Antibody substitutions against a DUF2642 domain-containing protein

An aspartate on a helix of the DUF2642 domain-containing protein marked the site examined here, its charged side chain lying beside a patch of isoleucine and valine. The binder was an antibody Fv. Every structure and every verdict on binding came from computation, not measurement.

Target sequence: MNKFKTDIEIIDWLNSLEWIEEVRVSPVEIVGKISGKTTSIDKEDFALINTYIENRYYILFDSRVICIERFNA

Starting design: VH: EVQLVQSGAEVKKPGSSVKVSCKASGYTFSNYYISWVRQAPGQGLEWMGEIIPIYGTAYYAQKFQGRVTITADESTSTAYMELSSLRSEDTAVYYCARVPFSGGRALDYWGQGTLVTVSS VL: NFMLTQPHSVSESPGKTVTISCTRSSGSIGKKSLQWYQQRPGSAPTTVIYRASNRPSGVPDRFSGSIDSSSNSASLTISGLKTEDEADYYCQSSDSIVYGPVFGGGTKLTVL

Predicted complex (target, then binder):
Amino acid sequence: MNKFKTDIEIIDWLNSLEWIEEVRVSPVEIVGKISGKTTSIDKEDFALINTYIENRYYILFDSRVICIERFNA
Amino acid sequence: EVQLVQSGAEVKKPGSSVKVSCKASGYTFSNYYISWVRQAPGQGLEWMGEIIPIYGTAYYAQKFQGRVTITADESTSTAYMELSSLRSEDTAVYYCARVPFSGGRALDYWGQGTLVTVSS
Amino acid sequence: NFMLTQPHSVSESPGKTVTISCTRSSGSIGKKSLQWYQQRPGSAPTTVIYRASNRPSGVPDRFSGSIDSSSNSASLTISGLKTEDEADYYCQSSDSIVYGPVFGGGTKLTVL
Repeated sequence: MNKFKTDIEIIDWLNSLEWIEEVRVSPVEIVGKISGKTTSIDKEDFALINTYIENRYYILFDSRVICIERFNA
Repeated sequence: EVQLVQSGAEVKKPGSSVKVSCKASGYTFSNYYISWVRQAPGQGLEWMGEIIPIYGTAYYAQKFQGRVTITADESTSTAYMELSSLRSEDTAVYYCARVPFSGGRALDYWGQGTLVTVSS
Repeated sequence: NFMLTQPHSVSESPGKTVTISCTRSSGSIGKKSLQWYQQRPGSAPTTVIYRASNRPSGVPDRFSGSIDSSSNSASLTISGLKTEDEADYYCQSSDSIVYGPVFGGGTKLTVL
């Protein structure tokens, strides 16, 4: 499995996840809203994030978001 | 209130082109993308393509590859669909619709439609 | 690449219940992108169900949606039918931004 190379791949991937209920796009980042039913992100999901996104993200679980850096245009 | 207002009806001859506009208001244009869907008389809904204004990228249904060009102008919040080499079977109502980036990807607001009639 | 198949027409009397099916040809039908649109004659479509079972604001609760994984299909159910429900209904799904939406062929609902 290879890291994603485009923002569209990231958006489609986030929309495929059961633990993501909403996706927003801004000029600087792609934001996934974490489902209210999700109490934690398991190690298998973190492994996928680290494979596809690498270090280009942060999670604010109290705010229920994962934020992913956009690729430069 | 979210609105998508399309340009008026057109009558075209075979072999010509048509360009339909779709002006958006009531929301931040770059937060959504615009999909184009047509409907021939008495027929179902047929996807033509889309434009993602924040990326400046368009995607097209295979059936329309080479005949359709979809663009957007962020400064006027307007999307455009141009269909070339028109034939009588292109007679249809052409719709634009707003689509969120979220997982459902529902066409949540639709323009009023633009009738394009292709006749000799 | 997949198709969504709907019955061509359905009919039922006022006050009764009708169900319109939407069967996916390949890949599993899922809740995350399954919409239903209502289109009255001369008007643009409007959303009556999104993400398989959610109603937008203003849509009566007599409209409901469901998924049946065993038959790989979705259903739109309209109870307490009214004459104003007479319209064309389309299901739609989108697996990716790149490929765009796929629409079912549409179902003409007649309320007798």

Numbering is sequential along each chain. Binder residues are always labelled heavy or light, and all others belong to the target. In the starting model the aspartate, D12, was hydrogen bonded to light S96 and the backbone of light I97. Heavy F101 lay against I11 and V25, heavy Y55 met D7, I8 and R70, and light K32 bonded to the target backbone at N15, L17 and I20. Each candidate was built on the current lead, the best design up to that point, and compared with it.

1. With heavy N31S in CDR-H1 and light S96N in CDR-L3, predicted affinity for the target rose. Heavy position 31 only grazed V25, whether as asparagine or serine. Light S96 had made a hydrogen bond to D12, whereas the longer asparagine hardly touched that residue. These contacts did not explain the gain, and neither substitution was tried alone. Both were carried forward in the new lead.

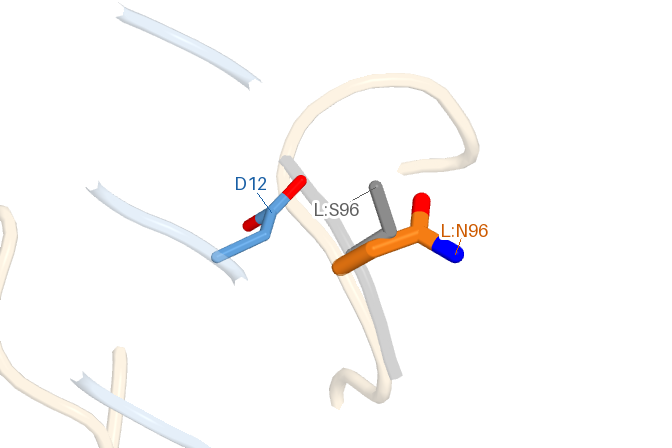
Light S96N beside target D12, with the old side chain in gray, the new one in orange and the target in blue. In every panel, a dashed line is a polar contact in that particular model; the description keeps to bonds found in a majority of the models.

2. Carrying light V98G in CDR-L3, the binder formed a modelled interaction about as strong as that of the current lead. The valine had only brushed I8, and the glycine made no lasting contact with the target. Elsewhere, heavy F101 gained contact with V23. Removing so lightly engaged a side chain apparently cost little and offered little in this pose, and the lead was unchanged.

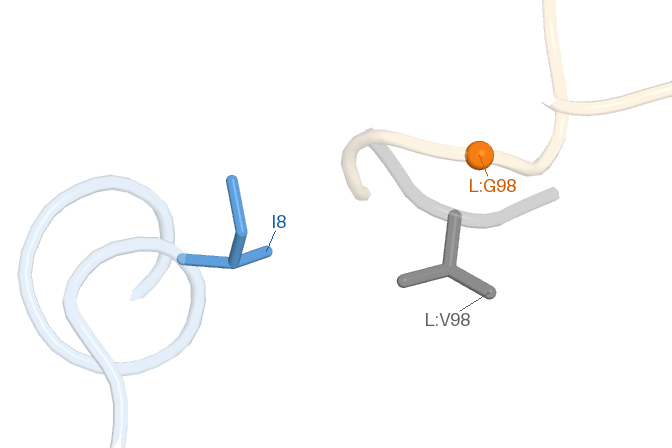
Light V98G beside target I8.

3. The candidate combining heavy F101M and heavy S102Y in CDR-H3 was expected to bind far less tightly than the current lead. The phenylalanine had rested against I11 and V25 while its backbone bonded to N15, and the serine had touched E22 and bonded to the backbone of V23. The candidate could not be placed reliably on the target. A flexible methionine may have replaced the ring poorly, or tyrosine may have been too large for the serine's place, but the effects could not be separated.

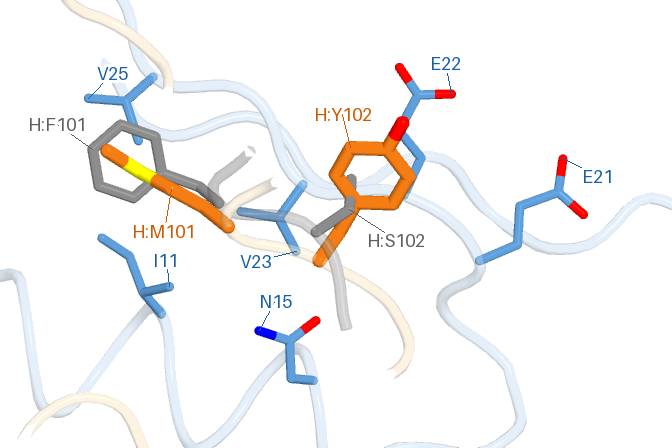
Heavy F101M and heavy S102Y with target I11, N15, E22, V23 and V25.

4. Predicted binding by the heavy G103L candidate trailed that of the current lead by a wide margin. This CDR-H3 glycine had made a backbone hydrogen bond to N15, and with leucine no dependable arrangement of the complex emerged. Glycine permits close approach and backbone angles that other residues resist, and either property may have been needed here. The glycine was retained.

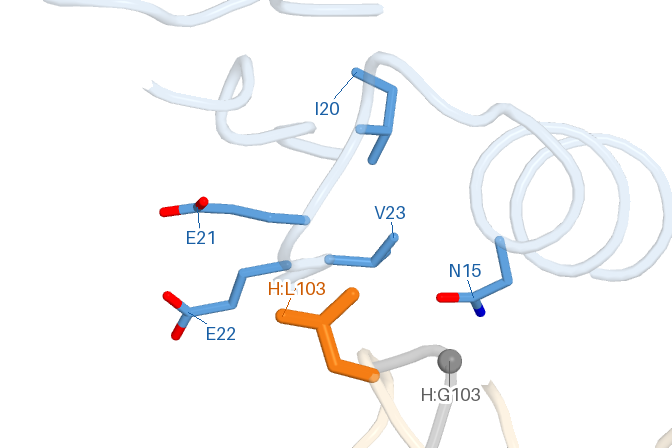
Heavy G103L with target N15, I20, E21, E22 and V23.

5. With light S94L in CDR-L3, computed affinity increased greatly. The serine had made no persistent target contact, and the leucine only skimmed D12, but the binder shifted on the target. Heavy Y33 came to lie against I8 and I11, and heavy E50 against I8. Heavy I54 left R70, while heavy Y55 lost its hydrogen bond to D7 and its contact with I8. The leucine probably acted indirectly, perhaps by settling the loops into a better fit over the helix's isoleucines. This candidate became the lead.

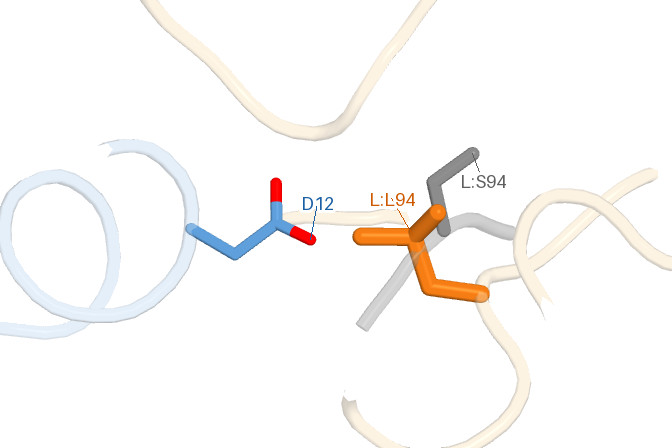
Light S94L beside target D12.

6. Carrying light V98G, now alongside light L94, the binder formed a stronger predicted interaction than the current lead did. The valine had no stable contact in that lead, whereas the glycine's backbone hydrogen bonded to D12. Neighbouring light I97 also gained contacts with F4, D12 and W13. Glycine plausibly let CDR-L3 settle closer to the helix. The same substitution had been neutral in candidate 2, so its value appeared to depend on light S94L. It was carried forward.

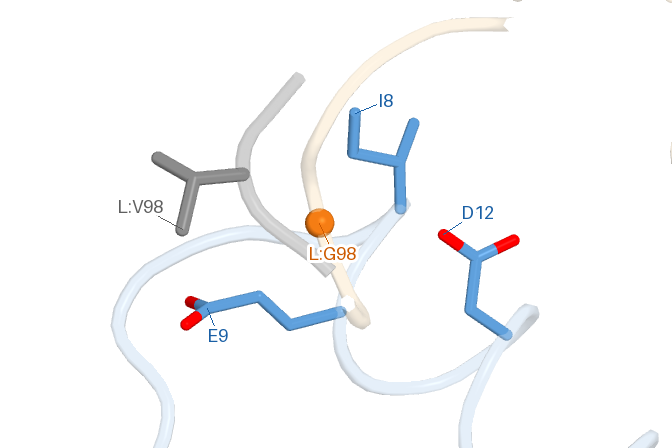
Light V98G with target I8, E9 and D12.

7. Taken alone, light Y99H gave a candidate expected to bind about as tightly as the current lead. Tyrosine and histidine at this CDR-L3 position both made only glancing contact with D12. Exchanging one polar ring for another at the margin of the interface seemed to matter little, and the lead kept its tyrosine.

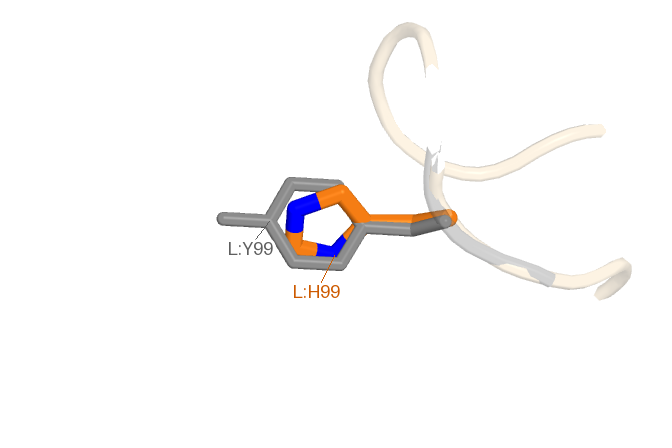
Light Y99H, with no target residue near enough to be drawn.

8. Modelled binding by the light G98W candidate fell far behind that of the current lead. The glycine had bonded to D12 through its backbone, and the tryptophan candidate had no trustworthy placement from which to read new contacts. The large, rigid indole may have been hard to accommodate with the rest of this loop unchanged. The substitution was dropped.

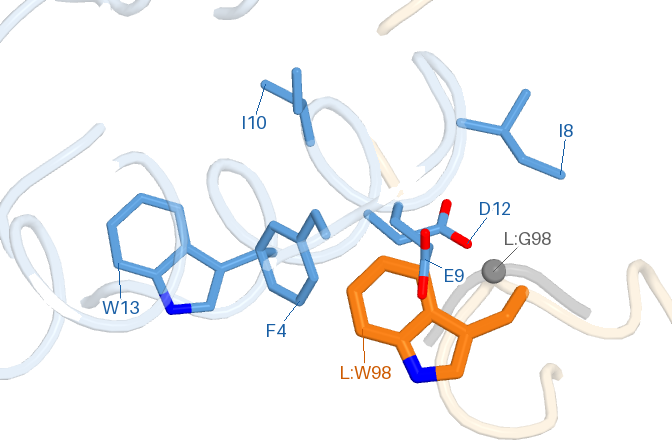
Light G98W with target F4, I8, E9, D12 and W13.

9. With heavy R105H in CDR-H3, predicted affinity decreased sharply. The arginine had formed a salt bridge with D12 in the current lead, and with histidine the binder's position became uncertain. Histidine is shorter and mostly uncharged at neutral pH, so it probably could not pair with the carboxylate in the same way. The arginine stayed.

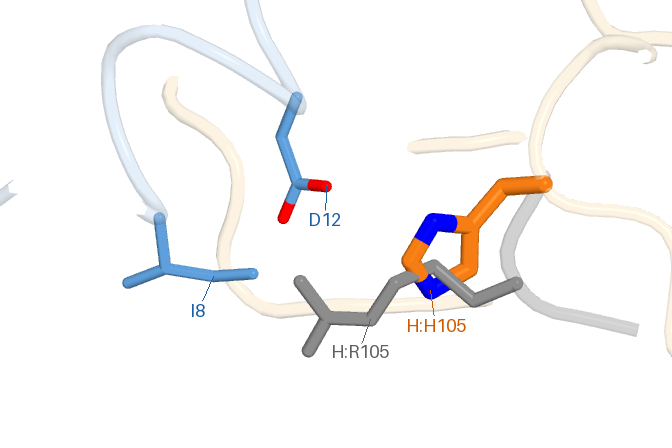
Heavy R105H with target I8 and D12.

10. Carrying light G98R, the binder formed a weaker computed interaction than the current lead did. In place of the glycine's backbone bond to D12, the arginine lay along E9, formed a salt bridge with it and hydrogen bonded to the backbone of N2. Heavy Y55 gained contact with S26 and light K32 bonded to the backbone of L17, but light I97 lost W13. The new contacts apparently did not repay those given up, perhaps because exposed polar groups are already well served by water. The lead stood.

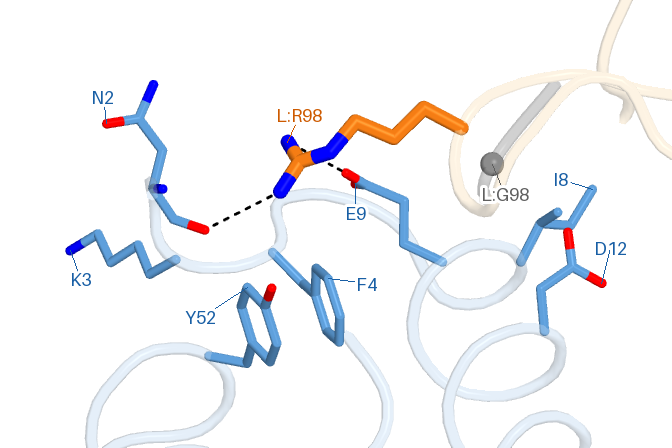
Light G98R with target N2, F4, E9 and D12.

11. Taken together, heavy F101L and light Y99I gave a candidate predicted to bind much less tightly than the current lead. The phenylalanine had covered I11, V23 and V25 and bonded to N15 through its backbone, while the tyrosine had only grazed D12. No reliable model of the new complex emerged. Leucine may have been too small to span that hydrophobic patch, although a branched isoleucine could also have disturbed CDR-L3. Neither substitution was isolated, and neither was kept.

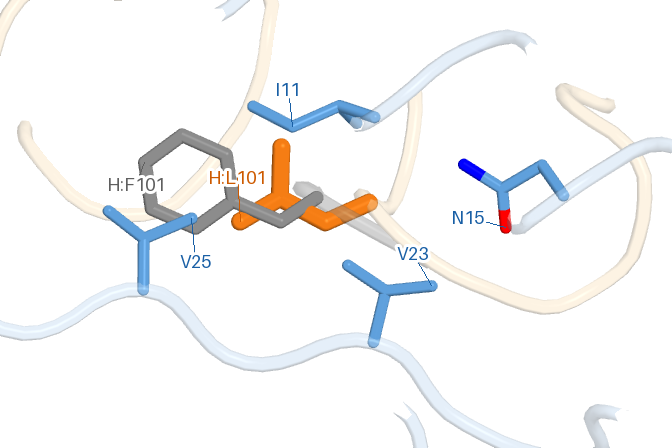
Heavy F101L with target I11, N15, V23 and V25.

12. Predicted binding by the candidate with light I97H and light G98F resembled that of the current lead. The isoleucine had nestled against F4, E9, D12 and W13, and the glycine had bonded to D12, yet neither replacement stayed in touch with the target. The contacts did not account for this tolerance. The pair was not adopted, but it showed that a large residue at light position 98 was not always costly, at least when its neighbour changed too.

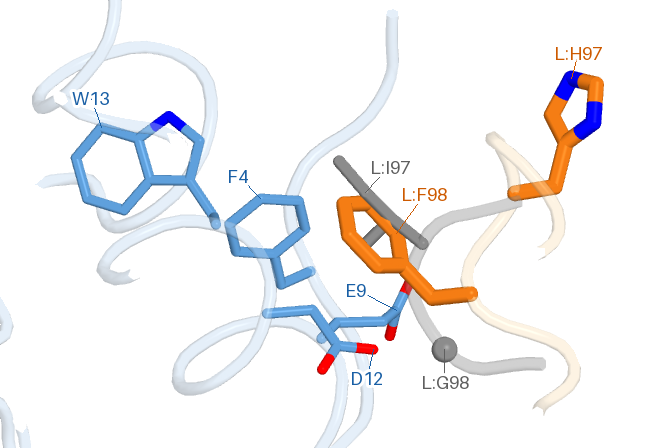
Light I97H and light G98F with target F4, E9, D12 and W13.

13. With heavy G103T and light G98A, expected affinity dropped steeply. Both glycines had made backbone hydrogen bonds, the heavy one to N15 and the light one to D12, and the candidate's placement was too uncertain to show what replaced them. The result agreed with the loss from heavy G103L, suggesting little room for a side chain there, but the alanine may have contributed. The lead kept both glycines.

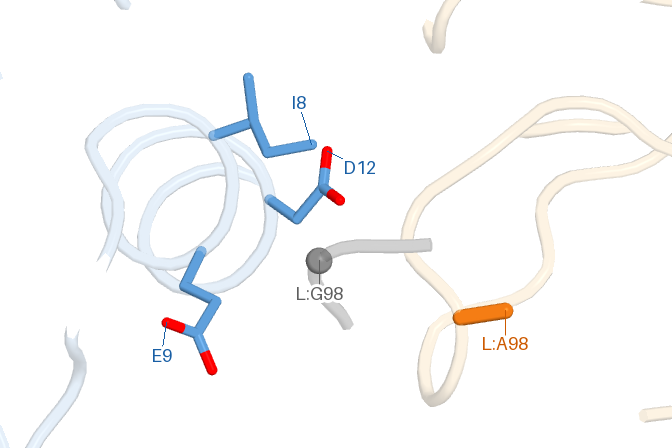
Light G98A with target I8, E9 and D12.

14. Carrying heavy S102G, the binder formed a far weaker modelled interaction than the current lead did. The serine's hydroxyl had bonded to the backbone of V23, on a target strand, and without it the binder found no well-defined position. Glycine cannot make that side-chain bond, and it also created a run of three glycines that may have left CDR-H3 too flexible. The serine was retained.

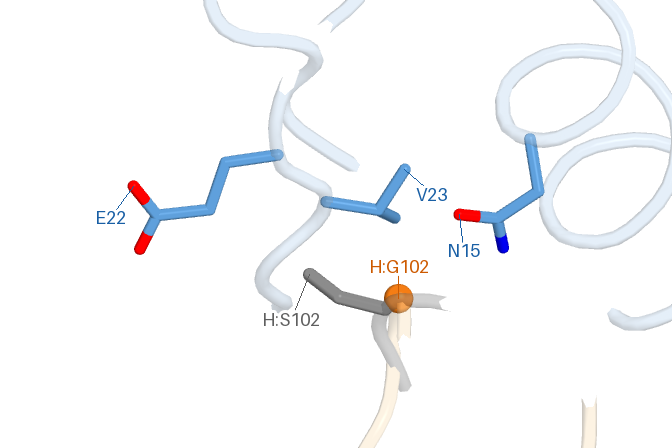
Heavy S102G with target N15, E22 and V23.

15. The candidate combining heavy F101L and heavy R105K was predicted to bind far less tightly than the current lead. It replaced both the ring over I11, V23 and V25 and the arginine paired with D12, and its own contacts could not be read with confidence. Keeping hydrophobicity at one position and positive charge at the other was not enough. Shape probably mattered, since leucine lacks the flat ring and lysine the forked guanidinium group, but the loss could not be assigned to either. Both were dropped.

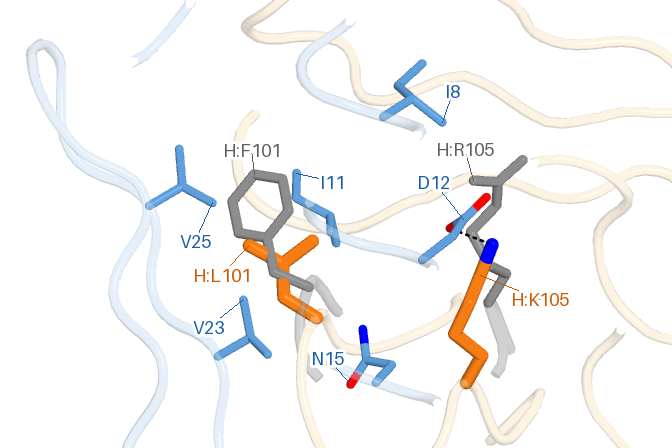
Heavy F101L and heavy R105K with target I11, D12, N15, V23 and V25.

16. Computed binding by the candidate with heavy R105Y and light Y99K lagged far behind that of the current lead. The salt bridge to D12 gave way to a glancing touch from the new tyrosine, and the lysine lost the slight contact that light Y99 had made with D12. The binder shifted, parting heavy Y55 from P27, heavy Y59 from T6 and heavy F101 from V23. Given candidate 9, the missing salt bridge was a likely cause, though the lysine's share was unknown. The lead was unchanged.

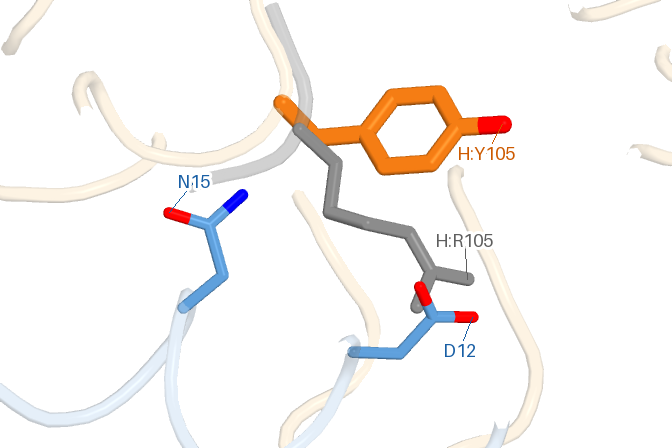
Heavy R105Y with target D12 and N15.

The best design overall was candidate 6, which carried heavy N31S, light S94L, light S96N and light V98G. Its predicted binding was far better than that of the starting design, and its interface was modelled with confidence.

Final design: VH: EVQLVQSGAEVKKPGSSVKVSCKASGYTFSSYYISWVRQAPGQGLEWMGEIIPIYGTAYYAQKFQGRVTITADESTSTAYMELSSLRSEDTAVYYCARVPFSGGRALDYWGQGTLVTVSS VL: NFMLTQPHSVSESPGKTVTISCTRSSGSIGKKSLQWYQQRPGSAPTTVIYRASNRPSGVPDRFSGSIDSSSNSASLTISGLKTEDEADYYCQSLDNIGYGPVFGGGTKLTVL

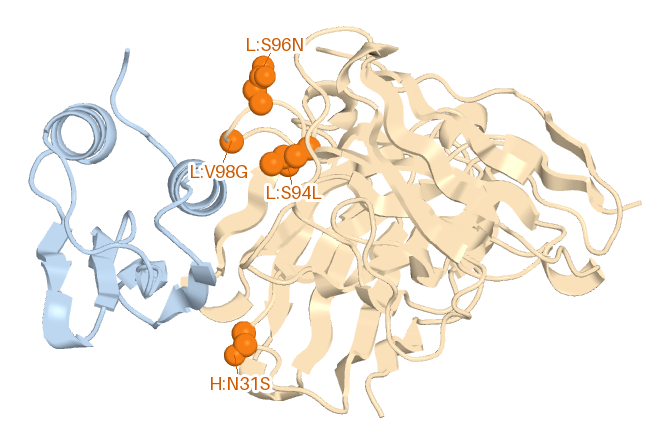
The whole final complex, with the target in pale blue, the binder in pale orange and the side chains that differ from the start as orange spheres.

The predictions favored a binder anchored by CDR-H3, with arginine at heavy 105 to pair with D12, serine at heavy 102 to bond to the V23 backbone, and glycine at heavy 103 against N15. A single substitution at each was very costly. Phenylalanine at heavy 101 covered I11, V23 and V25, and every candidate without it fared badly, although it was never changed alone. Around this core, heavy Y33 and heavy Y59 lay against I8 and heavy Y55 reached V25, P27 and I30, but none of these was varied.

In CDR-L3, the predictions favored leucine at light 94 and, with it in place, glycine at light 98, whose backbone met D12 while light I97 lay against F4 and W13. This loop allowed some latitude, accepting histidine at light 99 and the pairing of light H97 with light F98. The changes to avoid were tryptophan or arginine alone at light 98, a larger residue at heavy 103, loss of the serine at heavy 102, and replacement of the heavy-chain arginine that held D12.